The binder covers a strand of its target, a helix-turn-helix protein from Aquabacterium, together with the loop leading into that strand and parts of the neighboring helices. The surface offers backbone hydrogen bonds, nonpolar side chains and several acidic groups.

Target sequence: MHSPDDQLARELNANPEFALFMLDLPIVVQRAFIPLTGRVTAALMLSWAIQVTDEPGVADAEGWFAKGNDEWHADIGLSRDELQTARDCLEQLGLLEVKREATEPGTSAFRRVNHYRVDLKRLSQLLLAHAEKLRQAKGMH

Starting minibinder, 72 residues: MDLYLRILRKLNEIGESTGLVFVFRKDPIRYSGKPEEAEERLEKFASYLRKNGVSEEDTEEIIRLMRELIRQ

Structure prediction before any mutation:
């Protein structure tokens, strides 16, 4: 019968654009966010949320953007459980605010999705506190 | 094949110089539904690299390598 590996190899050879999709472009993560949050999944989500906030026309004037769980999964590859854990971690730290709202005026309550805002001031405070903790641990002058 | 490893090495060099970490998704096939968007994806990735402090020289080199992979 067919072999998935053989079929995949033939598709990659015949269609080079397909090879790039299979490579899957990496997600850019700030290394400092890993020890800051204590979880790689939270660091991943935070890094992506910041990038989404910076995209023109995505976040509103107050910094809120809407994103469904399926969109998060497509963007950063976290399962629903991983996403919930990362979201809870970031909320606990005060780095990510989450609220559930309609995406458009007049939409029914059944079409509400999570809206997110990164607290950049809180992030700066935590980064400074973490950097000072590292300096003290090294005995730096 | 060789090219994929060169891409990984270049990303590691960029990460060491910038403090960035590059994370690959666990299920890349899930993102493979729109091959006609390959250049748009590369341009978006280049934009993220620049916003995160990667030099223009390094950004152009990693994008060049990734584009070369497409052409195989």
């Amino acid at each position: 019968m067919h072999s998935p590996d053989d079929q995949l190899a033939r598709e990659l050879n015949a269609n080079p654009e397909f090879a790039l999709f299979m490579l899957d472009l990496p997600i850019v993560v700030q290394r400092a966010f890993i020890p800051l949050t204590g979880r790689v999944t939270a660091a991943l989500m935070l890094s992506w949320a910041i990038q989404v906030t910076d995209e023109p026309g995505v976040a509103d004037a107050e910094g809120w953007f809407a994103k469904g769980n399926d969109e998060w999964h497509a963007d950063i590859g976290l399962s629903r459980d991983e996403l919930q854990t990362a979201r809870d971690c970031l909320e606990q730290l005060g780095l990510l605010e989450v609220k559930r709202e309609a995406t458009e005026p007049g939409t029914s309550a059944f079409r509400r999705v999570n809206h997110y805002r990164v607290d950049l001031k809180r992030l700066s405070q935590l980064l400074l506190a973490h950097a000072e903790k590292l300096r003290q641990a090294k005995g730096m002058h | 094949m060789d090219l994929y490893l060169r891409i990984l090495r270049k990303l590691n060099e960029i990460g060491e110089s910038t403090g960035l970490v590059f994370v690959f998704r666990k299920d890349p096939i899930r993102y493979s539904g729109k091959p006609e968007e390959a250049e748009e994806r590369l341009e978006k990735f280049a934009s993220y690299l620049r916003k995160n402090g990667v030099s223009e020289e390094d950004t152009e080199e990693i994008i060049r390598l990734m584009r070369e992979l497409i052409r195989q």

All structures and binding outcomes here are computed, not measured. At the start, binder strand 1 pairs with target residues I27 to R31, while binder helix 2 reaches target Q51 and E55. Mutations always refer to the binder, and each variant is built on the baseline, the best design so far.

## Variant 1: helix 2

After R41Y/N52G, the predicted affinity is lower. Binder R41 only grazes target L25, but N52 rests on target V28 and hydrogen-bonds to Q30. Glycine cannot do either with a side chain and tends to destabilize helices. This may explain the loss, though the variant has no reliable pose and neither mutation is isolated.

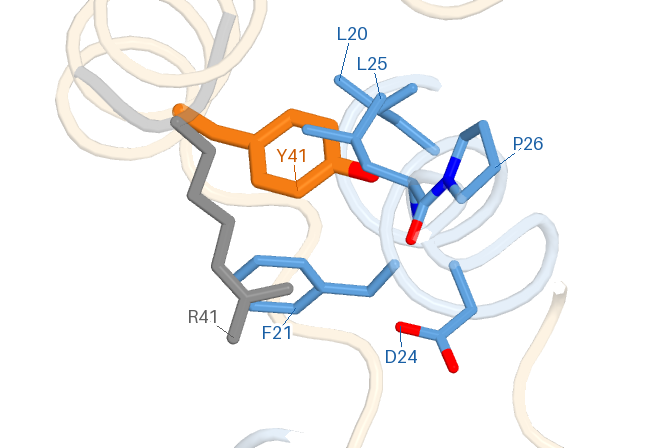
R41Y, overlaid on the earlier pose, with the old side chain gray, the new one orange, and target residues including D24 and L25 blue. Each close-up shows one of several predicted models, with close polar atoms joined by dashes; the text follows the consensus of the predictions, so the two can differ.

## Variant 2: strand 1 and the C-terminus

F22E/Q72N is predicted to bind more loosely than the baseline, and its pose is uncertain. Binder F22 lies against target P26 and V28, whereas Q72 hardly reaches target P16. Placing a charge on that nonpolar patch is the likelier cause.

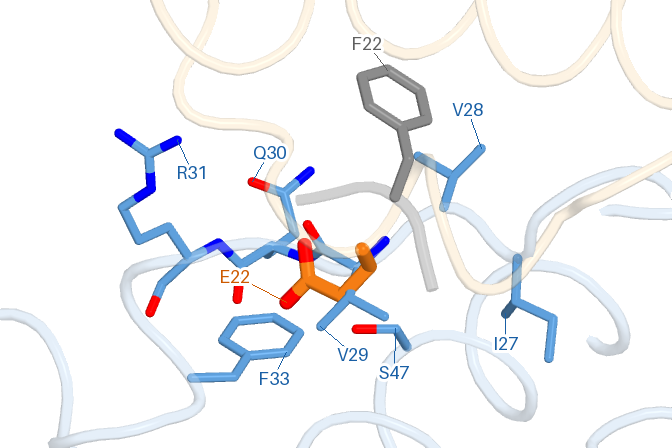
F22E, overlaid on the earlier pose, near target I27, V28 and V29.

## Variant 3: position 35

With P35D, predicted binding stays put. Neither residue at this helix 2 position makes steady contact with the target. Binder F24 gains a contact with target M22, but the baseline is retained.

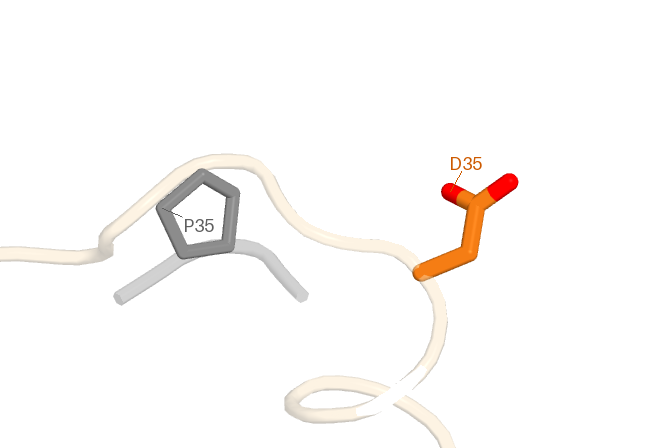
P35D, with the old binder overlaid on the new pose and no target residue close enough to draw.

## Variant 4: positions 20 and 52

L20R/N52S probably makes a worse binder, and no dependable pose is predicted. Binder L20, in strand 1, packs against target V28 and Q30, and its backbone hydrogen-bonds to R31. Arginine would bring a positive charge near target R31, while serine may be too short to reach Q30 as N52 does. Either could be responsible.

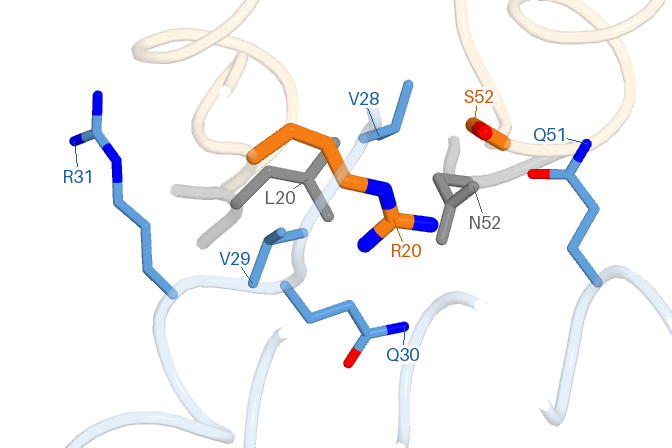
L20R/N52S beside target V28, Q30 and R31.

## Variant 5: position 51

The complex bearing K51R is predicted to be about as tight as the baseline. On helix 2, lysine brushes target D54 and arginine packs against it; binder Y31 also gains target F21. The charge is conserved, and the mutation is not kept.

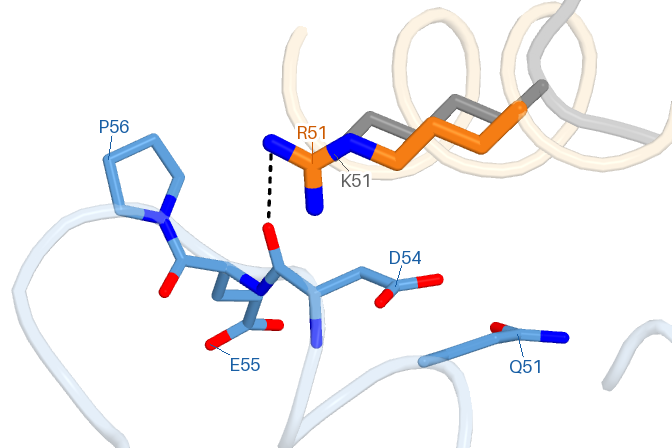
K51R near target Q51, D54 and E55.

## Variant 6: helices 1 and 2

After Y4M/Y48T, the predicted affinity is higher. Binder Y4 has no steady contact, but flexible, nonpolar M4 settles against target L12, F18 and M22. On helix 2, T48 gives up the tyrosine's hydrogen bond to target E55, keeps Q51 and adds V28. The pose shifts, and binder R25 gains a hydrogen bond to the backbone of target D24. Improved packing is a plausible cause, though the credit cannot be divided. Both mutations enter the baseline.

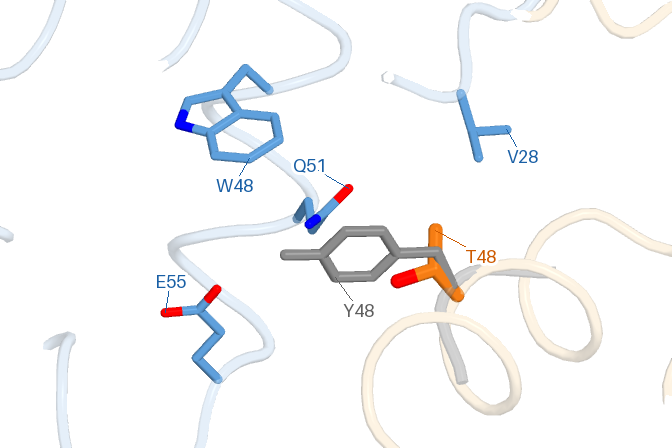
Y48T among target V28, W48, Q51 and E55.

## Variant 7: positions 22 and 49

F22L/L49Y is predicted to bind far more loosely, with no reliable pose. Leucine keeps position 22 nonpolar but lacks the broad ring that covers target P26 and V28. Binder L49, on helix 2, only skims target V28, and a bulkier tyrosine might crowd the binder's own fold. The two effects cannot be separated.

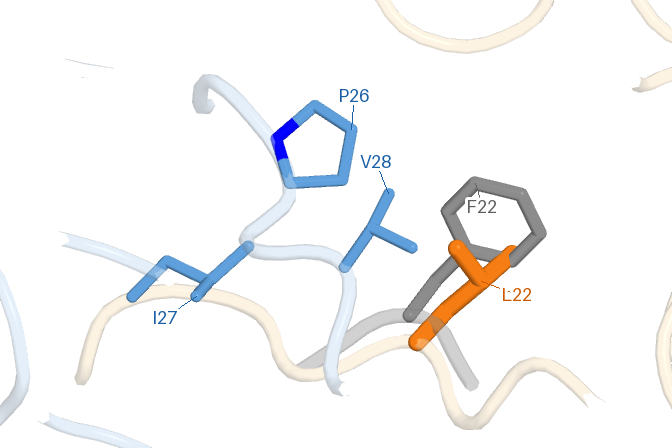
F22L beside target P26, I27 and V28.

## Variant 8: position 4

With M4K, predicted binding holds level. The packing of binder M4 against target L12, F18 and M22 gives way to glancing contacts with L12 and N13, and binder R41 loses a salt bridge to target D24. The contacts do not explain why these losses cost so little. The baseline keeps M4.

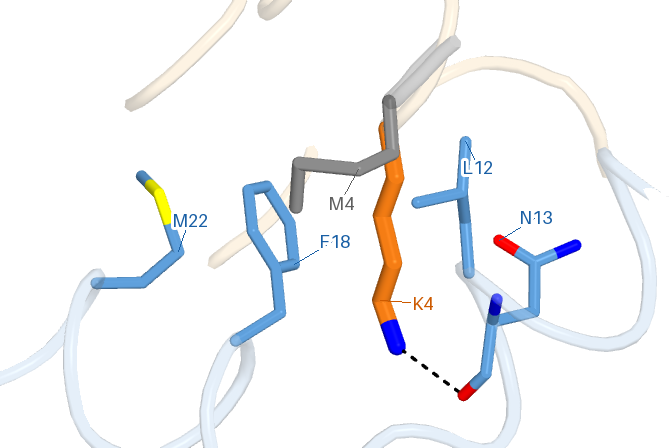
M4K near target L12, N13, F18 and M22.

## Variant 9: helix 1 and strand 1

L5E/L20F is probably a much worse binder, its predicted pose unresolved. Glutamate puts a charge where binder L5 meets target A9 and L12. Phenylalanine may fit poorly where binder L20 lies on target V28 and Q30, beside the paired backbones. Neither is tested alone.

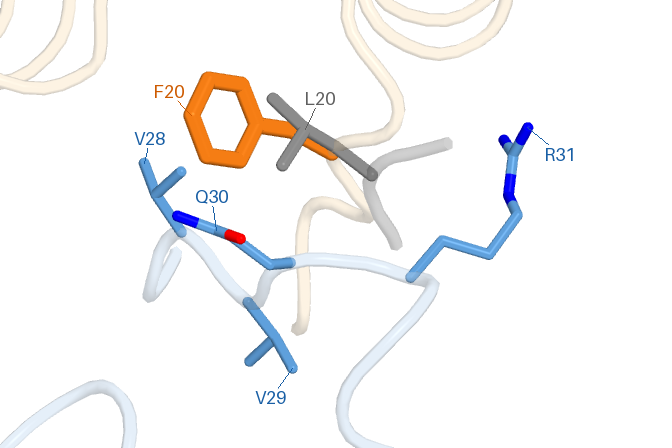
L20F beside target V28, V29, Q30 and R31.

## Variant 10: positions 4 and 42

The modelled complex with M4Y/L42E is likely no different in strength from the baseline. The restored tyrosine packs against target L12 and M22 but misses F18, and E42 on helix 2, like the leucine, only grazes target L25. Position 4 thus appears tolerant, hinting that Y48T mattered in variant 6. Neither mutation is kept.

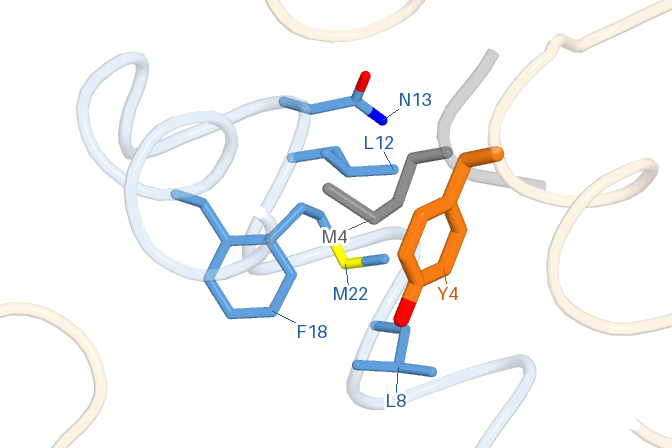
M4Y near target L12, F18 and M22.

## Variant 11: position 24 and helix 3

After F24A/M66D, the predicted affinity is far lower, and no pose is trustworthy. Binder F24, just past strand 1, covers target F21, M22 and P26, while M66 rests on target L25. Alanine removes the ring and aspartate brings charge to a nonpolar contact, so both could undermine the same hydrophobic region.

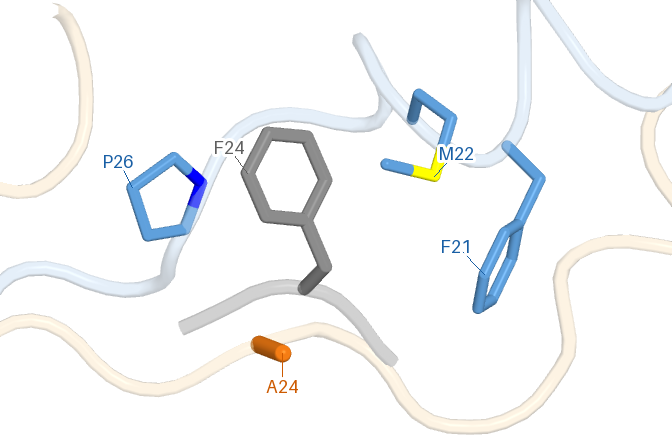
F24A beside target F21, M22 and P26.

## Variant 12: positions 4 and 25

M4K/R25Y is predicted to bind more loosely, without a settled pose. Because M4K alone is neutral on this baseline, R25Y is the probable cause. Binder loop residue R25 hydrogen-bonds to the backbone of target D24, L25 and D75 and packs against D24 and I27. Tyrosine cannot match arginine's several hydrogen-bond donors.

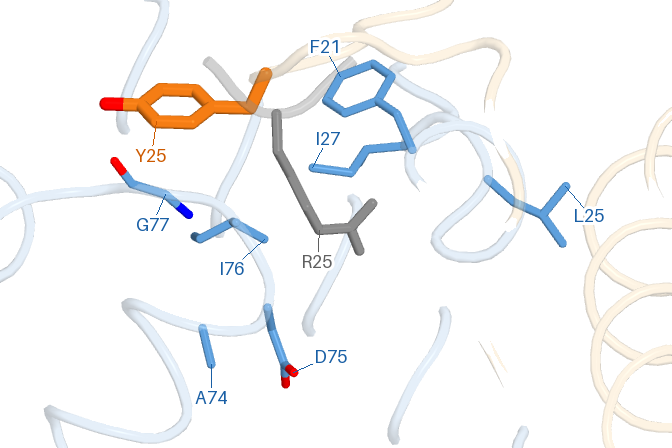
R25Y, overlaid on the earlier pose, near target L25, I27 and D75.

## Variant 13: position 28

With P28G, predicted binding goes up sharply. In this binder loop, proline packs against target F21, whereas glycine scarcely touches target D24. The gains lie along binder helix 1: M4 reaches target A19, and I7 and L8 reach target M22. A more flexible loop may let the binder seat better. P28G joins the baseline.

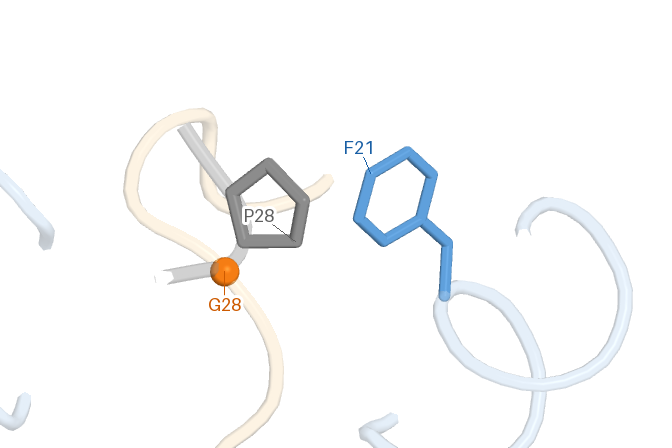
P28G beside target F21.

## Variant 14: positions 4 and 12

M4K/N12E, both in helix 1, is predicted to be a better binder. K4 loses target F18 but keeps L12, A19 and M22 and adds a hydrogen bond to N13, as suits a long hydrocarbon chain with a polar tip. Position 12 has no steady contact before or after. M4K was neutral on an earlier baseline, so the gain could reflect its new setting, N12E or both. Both are carried forward.

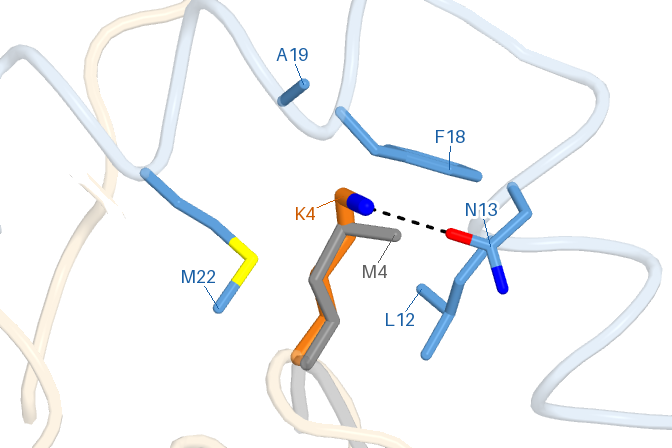
M4K among target L12, N13, A19 and M22.

## Variant 15: positions 5 and 17

The complex bearing L5K/S17K is predicted to be tighter than the baseline. Binder L5 packs against target D5, L8 and L12; in a shifted pose, K5 lies against target E17. Position 17, also in helix 1, makes no steady contact either way. Binder K4 leaves target L12 and N13 and, with I7, meets target L20, while binder D2 comes near the like-charged target E17. Added positive charge may suit this acidic surface, but neither mutation is isolated. Both are kept.

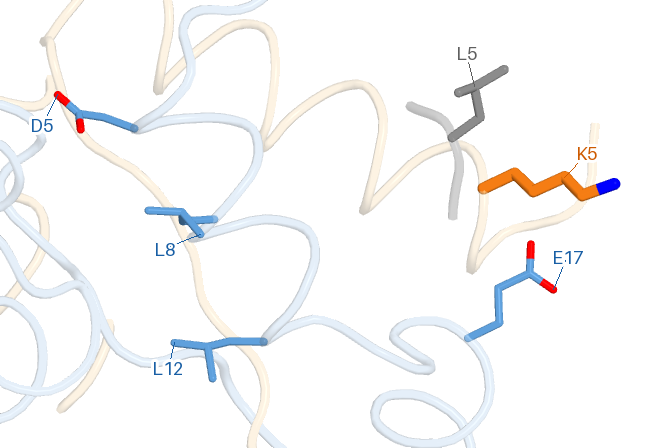
L5K with target D5, L8, L12 and E17.

## Variant 16: strand 1 and helix 3

After F22M/I70V, the predicted affinity is far lower. Binder M22 keeps target P26 but loses the phenylalanine's packing on V28 and its backbone hydrogen bond to N13. Binder V70 contacts target L23 more fully than isoleucine does. The pose shifts, taking binder K4 and I7 off target L20. Loss of the ring is the likelier cause, though unproven, and the baseline stands.

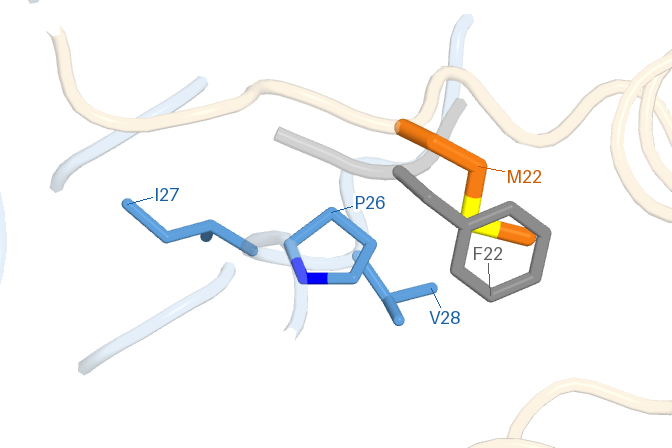
F22M beside target P26, I27 and V28.

## The resulting design

The best design is variant 15, carrying Y4K/L5K/N12E/S17K/P28G/Y48T: MDLKKRILRKLEEIGEKTGLVFVFRKDGIRYSGKPEEAEERLEKFASTLRKNGVSEEDTEEIIRLMRELIRQ

It is predicted to bind far better than the start, with a confidently modelled interface in which binder E12 forms a salt bridge with target R10.

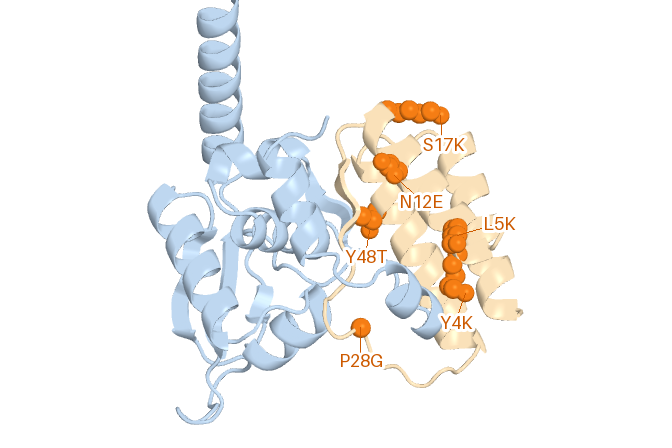
The final complex, with the target pale blue, the binder pale orange, and side chains changed from the start as orange spheres.

## What this target favors

The predictions favor keeping the backbone pairing of binder residues 19 to 23 with the target strand. Around it they favor leucine at 20, phenylalanine at 22 and 24, and methionine at 66, covering the target's nonpolar L25, P26 and V28. Binder R25 supplies hydrogen bonds to the target loops, and N52 one to target Q30. Every variant altering these side chains is predicted to bind worse, although each carries a second mutation.

The models also favor glycine at binder position 28 and, in combination with other mutations, threonine at 48 and lysines on helix 1 near target E17 and L20. Binder positions 4, 35, 42 and 51 tolerate the substitutions tried. The changes to avoid are charges on the central nonpolar patch, removal of the rings at 22 and 24, and loss of the arginine at 25.